Designing an antibody Fv against a replication initiator A domain

The target was a replication initiator A N-terminal domain-containing protein from Eubacteriales.

Target sequence: MKFNYIYGKQAEQYDYLYIPKAFMKEELFKSMTASAKIMYAVLMEKQQKSVEMGWIDEKDHAYILANIVAIGTELNWDEAEVLAAVEELERFGLVEIAEKSEDIKLYLKRFV

Starting Fv, numbered sequentially along each chain: VH: DVQLQESGPGLVKPSQSLSLTCTVTGYSITTILKLNWIRQFPGNKLEWMGYITYRGSTVYNPSLKSRISITRDTSKNQFFLQLNSVTTEDTATYYCAIFDFSKQYWGQGTLVTVSA VL: DIVLTQSPTIMSVSPGEKVTLTCSASSSVNIAFLYWYQQKPGSSPKVWIYSASRLASGVPARFSGSGSGTSYSLTISSMEAEDAASYFCLQESSTPYTFGGGTKLELK

Folding the sequences together gives this model.
Amino acid sequence: MKFNYIYGKQAEQYDYLYIPKAFMKEELFKSMTASAKIMYAVLMEKQQKSVEMGWIDEKDHAYILANIVAIGTELNWDEAEVLAAVEELERFGLVEIAEKSEDIKLYLKRFV
Amino acid sequence: DVQLQESGPGLVKPSQSLSLTCTVTGYSITTILKLNWIRQFPGNKLEWMGYITYRGSTVYNPSLKSRISITRDTSKNQFFLQLNSVTTEDTATYYCAIFDFSKQYWGQGTLVTVSA
Amino acid sequence: DIVLTQSPTIMSVSPGEKVTLTCSASSSVNIAFLYWYQQKPGSSPKVWIYSASRLASGVPARFSGSGSGTSYSLTISSMEAEDAASYFCLQESSTPYTFGGGTKLELK
């Protein structure tokens, strides 16, 4: 595989995951692992599709259906690594687990 | 409410196998979770023995790996511990536990004594 | 394996005194997966503190937890008779999951 310099207009052509800078700045998140920060970004990306996917509950709360295997394929992580990252977010209060079946139904939380 | 109940023989002879059942009510063991066995020795030391996942894969404590087997029967909502070639050092109170993200559910424990 | 060390094995404390129990890890533990358990004779262990600092439901506010990396503590701001029990730390950061040896907290 060969890597080249970035030329002019090319810098904006990559797909990105957006990690909140607060995870790096706030004392509350100082102990959060890199894996959990990446997972939050992945879940936030999926959250943006919640209306399009019909993932809105009876109280107008948007949720996500997260497939652990599919996320693992996307990130090149094994299943245990994906699950541990989601568990960490849940323990930080950034994820609320609603249902578990073939997928995990969860609510992603924003901090204020 | 979620309840876990350990059952099995309270007395096992050395060199035989220890077999325990955990019966779960109020929660399906087919959801995303880990089904654990944990034991507590005389003198209160706790040891995690291993778990079986909702998909049926197992992880064992390396100290036990050649002797331990954890299995499940999803139709009965039960999971099982087998520990082979026991000695008196395996005398302990055995707990089953469900680890479900930050939530944990523990059984009451059952004492198993290994003696001739 | 991550070894969790709790010392002393037994601690005697007068009512109203501040109590600090310690748990030292042989290597770094992810703070999100550090637990404290309370156990009274004849009962199974109960989750008392999870994620190193979060109180389980029903746990009195006089309890608190802190720490990171390899050093963790459980504090009782003012000892009560009902707090006499054994306390264990647990890590779920990596398999095998491991418990500390426990500290038996007695009322003096």

All structures and outcomes here came from computer prediction, and no binding was measured.

Round 1. Heavy I32->L gave a large predicted gain over the starting design. In CDR-H1, isoleucine had rested against target L83 and I104, whereas leucine only grazed target K100. Heavy T31 gained a backbone hydrogen bond to that lysine and heavy L33 met target L83 and E87, while heavy Y27 lost its bond to the lysine and heavy F101 left target L83. The benefit probably came from the loop resettling. This became the best design so far.

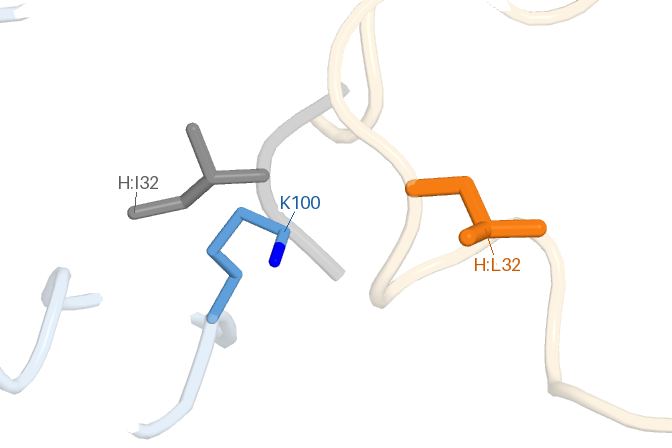
Heavy I32->L near target K100, with the old binder overlaid on the new pose, the old side chain gray, the new one orange and target residues blue. Only one of the repeated predictions is pictured each time, with dashes for its possible hydrogen bonds; the text follows the consensus of the predictions, so the two can differ.

Round 2. Heavy R55->I + heavy D100->P was predicted to destabilize the complex severely. Heavy R55 in CDR-H2 had formed a salt bridge with target E79, and heavy D100 in CDR-H3 another with target K100. Neither replacement carried a charge, and proline also restricts the backbone. No reliable binding geometry emerged, and the pair was discarded.

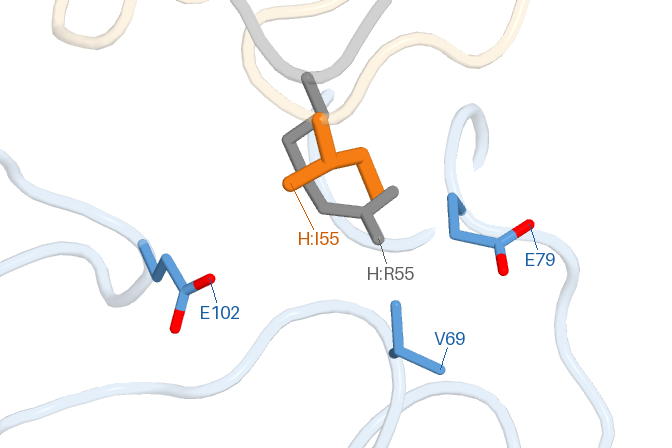
Heavy R55->I with target V69, E79 and E102.

Round 3. With light F33->Y + light E92->D, computed binding went up. In CDR-L3, glutamate had paired with target R91 but lay close to the like charge of target E87. The shorter aspartate kept the salt bridge without that neighbor, plausibly easing repulsion. Tyrosine in CDR-L1 still lay against target E88 and R91 but left E87. Light N30 gained hydrogen bonds to target S31 and heavy Y54 reached target L83, although heavy L33 lost its packing and heavy K34 its salt bridge to target E87. Both changes were kept.

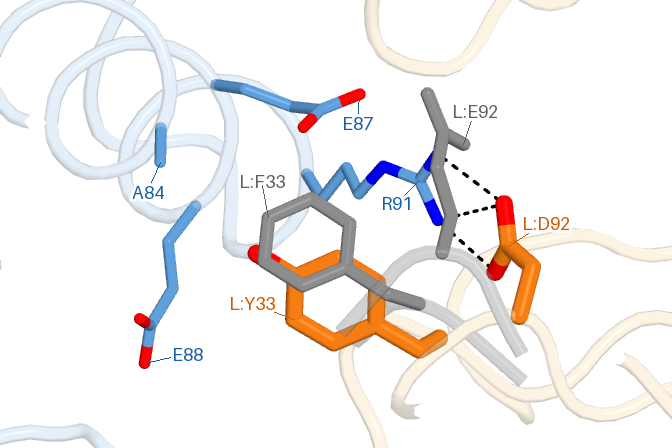
Light F33->Y + light E92->D with target A84, E87, E88 and R91.

Round 4. Predicted binding was far weaker after heavy Y54->I + light A32->D. The tyrosine had hydrogen-bonded to target E79 and covered L83, while the alanine had nestled against target R91 and F92, bonding to R91 through the backbone. The variant could not be placed with confidence and was dropped. Losing the ring or pushing a charge against target F92 could each have been responsible.

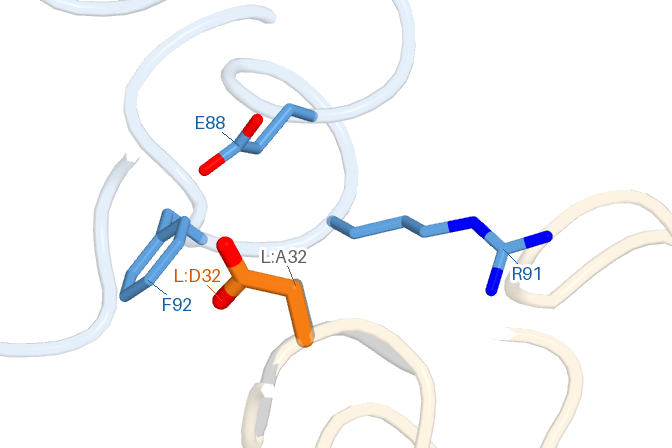
Light A32->D, overlaid on the earlier pose, with target E88, R91 and F92.

Round 5. Heavy L32->I + heavy D100->Q brought a predicted loss. Glutamine still touched target K100 but, being neutral, could not reproduce the salt bridge. Isoleucine made no lasting contact where leucine had brushed the lysine, and heavy T31 lost its backbone bond there. A looser hold on target K100 was the likely cause, and neither change was retained.

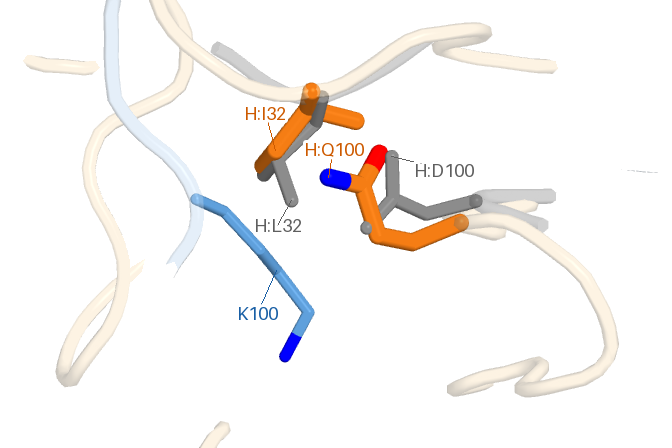
Heavy D100->Q + heavy L32->I with target K100.

Round 6. Heavy T31->N + light N30->R + light A32->L + light Y33->T sent computed binding sharply down. Heavy N31 preserved the backbone bond to target K100. Light R30 reached target T33 and formed a salt bridge with E88, but gave up the hydrogen bonds to target S31. Light L32 stayed against target R91 and F92 without the backbone bond, and light T33 scarcely reached the arginine that tyrosine had covered. Light I31 and heavy F101 also lost contacts. The new charge pair apparently could not offset a disturbed CDR-L1, and the set was dropped.

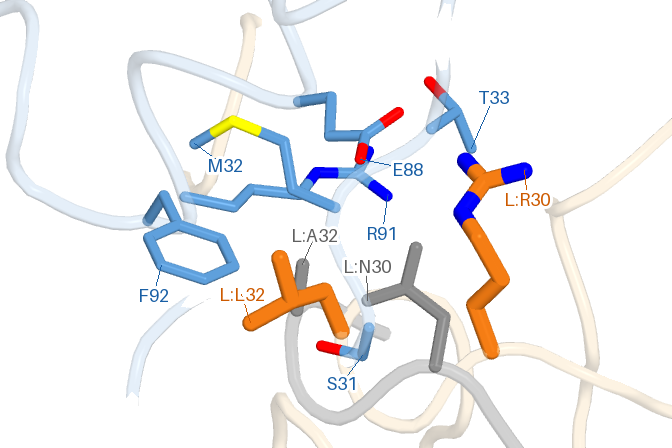
Light N30->R + light A32->L with target S31, T33, E88, R91 and F92.

Round 7. Heavy Y54->F left predicted binding essentially unchanged. Removing the hydroxyl ended the hydrogen bond to target E79, but the ring remained against target L83, suggesting that it was the more useful part. The best design so far kept tyrosine.

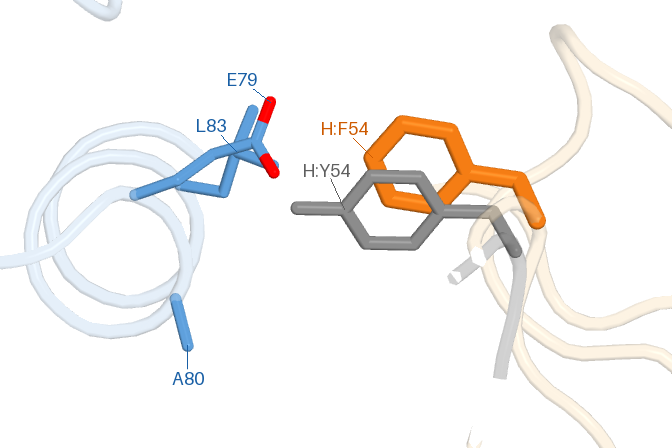
Heavy Y54->F with target E79, A80 and L83.

Round 8. Heavy Y54->L + heavy D100->G + heavy F101->K + light D92->Y produced a large predicted loss. The set removed the ring beside target L83, the acidic partners of target K100 and R91, and a phenylalanine seated among target V86, E87, E90 and I97. No dependable arrangement was found, and no single change could be blamed. All were discarded.

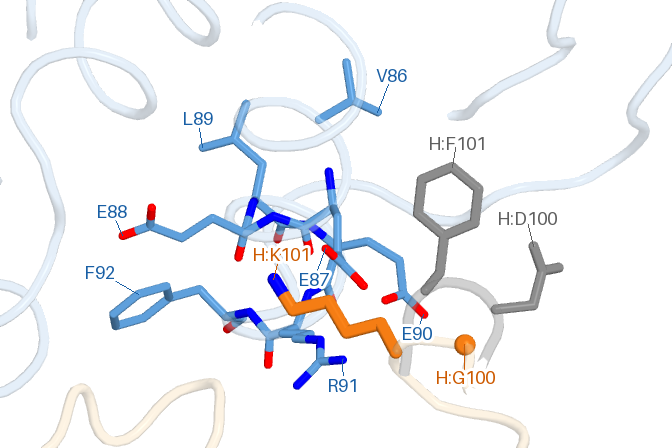
Heavy F101->K + heavy D100->G, overlaid on the earlier pose, with target V86, E87, E90 and R91.

Round 9. After heavy T31->S, computed binding held about level. Serine made the same backbone hydrogen bond to target K100, so threonine's extra methyl group seemed to matter little. Threonine stayed in the best design so far.

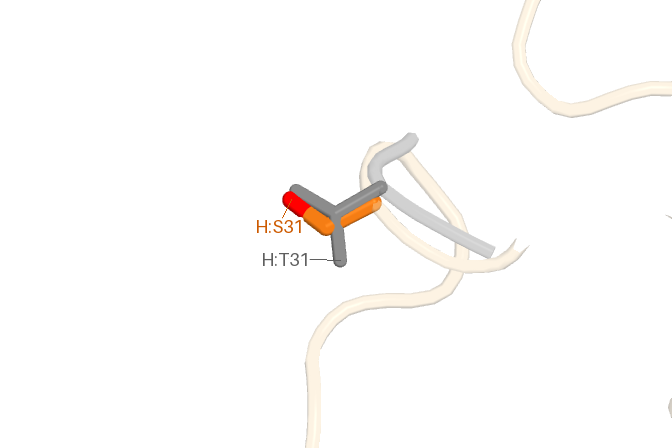
Heavy T31->S, with no target residue near enough to be drawn.

Round 10. Heavy F101->H was predicted to destabilize the complex greatly. Phenylalanine had fitted against target V86, I97, E87 and E90, with a backbone bond to R91, but with histidine the placement of the Fv became uncertain. A smaller, more polar ring probably suited this partly hydrophobic site poorly. The change was not kept.

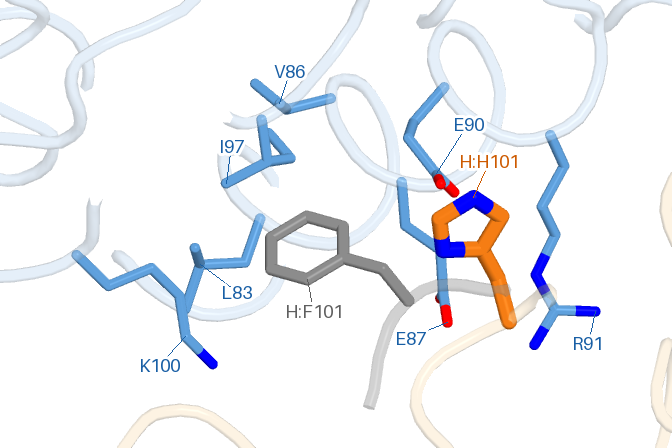
Heavy F101->H, overlaid on the earlier pose, with target V86, E87, E90, R91 and I97.

Round 11. Heavy T31->S + heavy L32->I + heavy L33->N + heavy L35->G made predicted binding stronger. Heavy I32 now lay against target L83 and I104, unlike the leucine, and made a backbone bond to target K100. Heavy S31 traded its predecessor's backbone bond for a side-chain bond to that lysine, and heavy Y27 bonded to it again. Heavy N33 lost a faint touch on target L83, and heavy position 35 remained out of contact. Since serine alone had been neutral and isoleucine had made no such contacts in round 5, the combination may have reshaped CDR-H1. All four were carried forward.

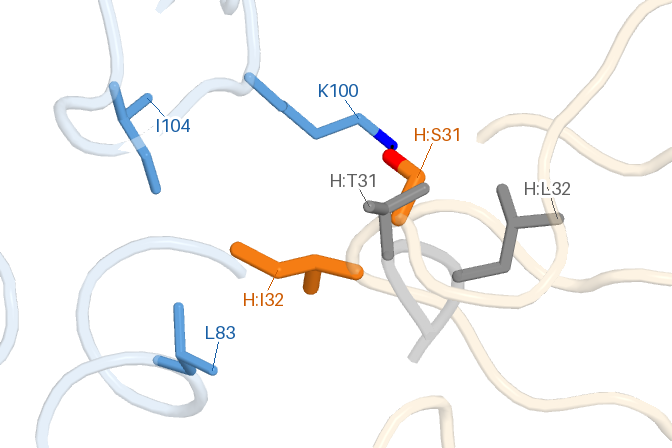
Heavy L32->I + heavy T31->S with target L83, K100 and I104.

Round 12. Computed binding fell steeply with heavy Y54->D, and the complex no longer had a trustworthy predicted geometry. Aspartate took away the ring covering target L83 and would have put a negative charge where tyrosine had bonded to target E79. Lost packing and repulsion were both plausible causes. Tyrosine was retained.

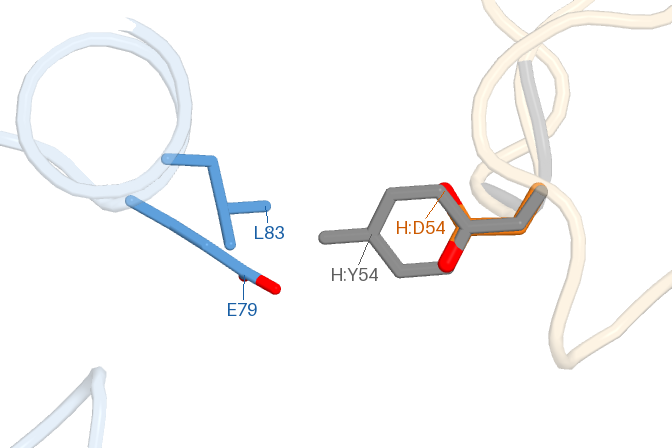
Heavy Y54->D, overlaid on the earlier pose, with target E79 and L83.

Round 13. For heavy K103->E + light N30->S + light Y33->F + light D92->E, predicted binding was much weaker. Heavy position 103 had no stable target contact before or after. Light S30 still bonded to target E88 but no longer to S31. Light F33 added contact with target E87, and light E92 kept the salt bridge to R91. Heavy K34 paired with target E87 again and heavy R55 touched V69, but heavy S31 and I32 lost their bonds to target K100, as did heavy Y54 to E79. The fit seemed to have shifted across both chains, and the set was dropped.

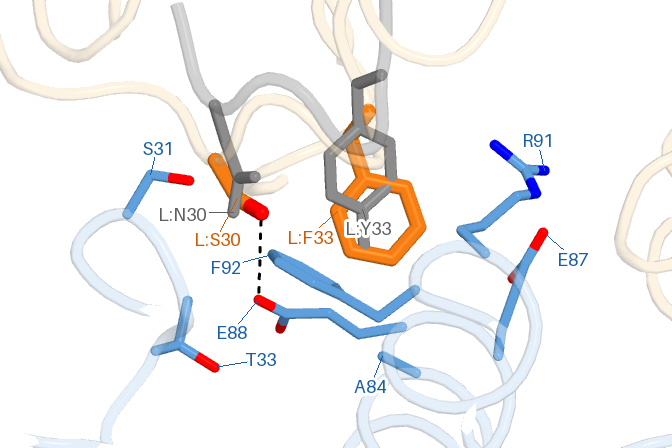
Light N30->S + light Y33->F with target S31, E87, E88 and R91.

Round 14. Heavy T30->S + light Y35->Q yielded neither a clear predicted gain nor a loss. Heavy position 30 stayed out of contact. Glutamine maintained tyrosine's hydrogen bond to target R91 without its packing, and heavy F101 lost its backbone bond to that arginine. A polar partner at light position 35 appeared sufficient, but the best design so far stood.

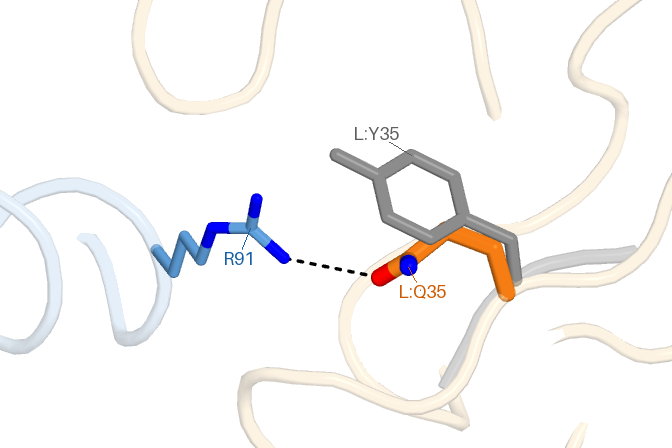
Light Y35->Q with target R91.

Round 15. A large predicted loss followed heavy Y54->F + heavy F101->N + heavy S102->E + light Y35->T, with no credible placement on the target. The first change had been tolerated alone. Asparagine, however, removed the CDR-H3 ring, glutamate replaced a serine that had hydrogen-bonded to the acidic target E90, and threonine may have been too short to reach target R91. None was kept.

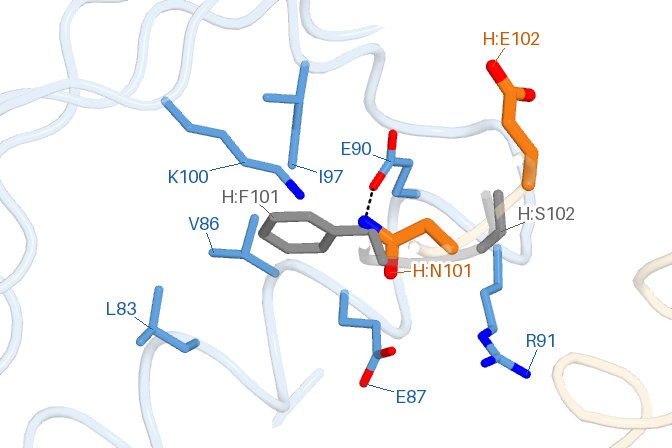
Heavy F101->N + heavy S102->E with target V86, E87, E90, R91 and I97.

Round 16. Heavy I32->L + heavy T53->Y + light Y33->F + light D92->E was predicted to destabilize the complex strongly. Leucine lay against target L83, K100 and I104 but lacked isoleucine's backbone bond, and heavy Y27 and S31 also let go of the lysine. Heavy Y53 only skimmed target A80 and L83, where threonine had made no steady contact. Light F33 and heavy K34 regained target E87, but light E92, still paired with target R91, again sat near that like charge. Light A32 lost its backbone bond to the arginine. The added packing apparently did not repay these costs, and the set was discarded.

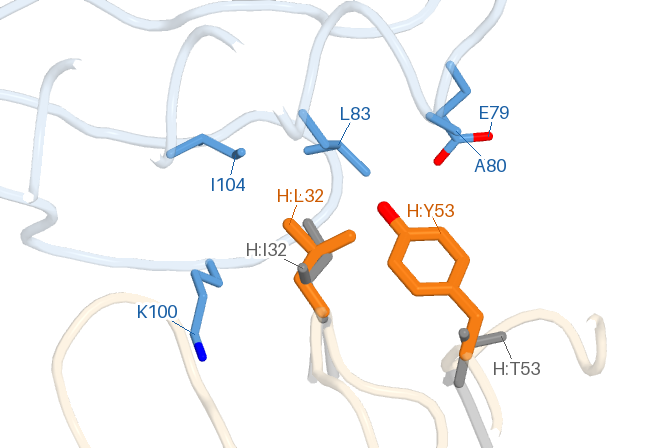
Heavy I32->L + heavy T53->Y with target A80, L83, K100 and I104.

The best design overall came from round 11, with far stronger predicted binding than the start and a confidently modelled interface. It differed from the start by heavy T31->S + heavy L33->N + heavy L35->G + light F33->Y + light E92->D.

Final Fv: VH: DVQLQESGPGLVKPSQSLSLTCTVTGYSITSINKGNWIRQFPGNKLEWMGYITYRGSTVYNPSLKSRISITRDTSKNQFFLQLNSVTTEDTATYYCAIFDFSKQYWGQGTLVTVSA VL: DIVLTQSPTIMSVSPGEKVTLTCSASSSVNIAYLYWYQQKPGSSPKVWIYSASRLASGVPARFSGSGSGTSYSLTISSMEAEDAASYFCLQDSSTPYTFGGGTKLELK

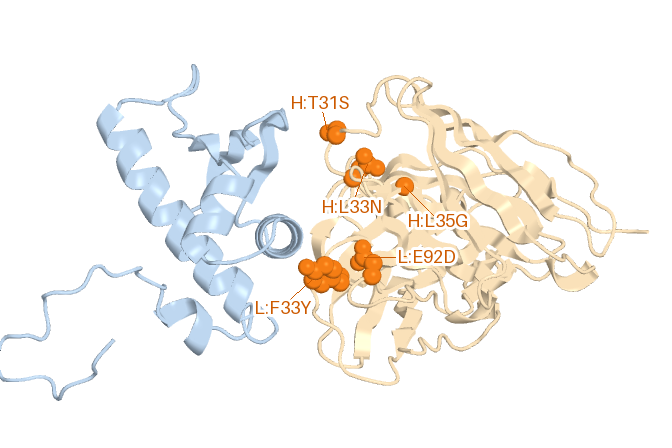
The final complex, with the target pale blue, the binder pale orange and side chains differing from the start as orange spheres.

The predictions favored aromatic rings at two places: phenylalanine at heavy 101, against target V86 and I97, and tyrosine or phenylalanine at heavy 54, over target L83. Histidine at the former and aspartate at the latter were each very costly on their own.

The remaining preferences rested largely on combined changes. Target K100 was best served by heavy D100 and hydrogen bonds from CDR-H1, where the choice of leucine or isoleucine at heavy 32 depended on the surrounding residues. Target R91 was best enclosed by a short acid at light 92, a small residue at light 32, tyrosine at light 33 and a hydrogen-bonding tyrosine or glutamine at light 35. Light N30 suited target S31 and E88, while heavy R55 and S102 complemented target E79 and E90. The predictions argued against crowding acids near target E79, E87 or E90, and against trading established hydrogen bonds for extra bulk or a new salt bridge.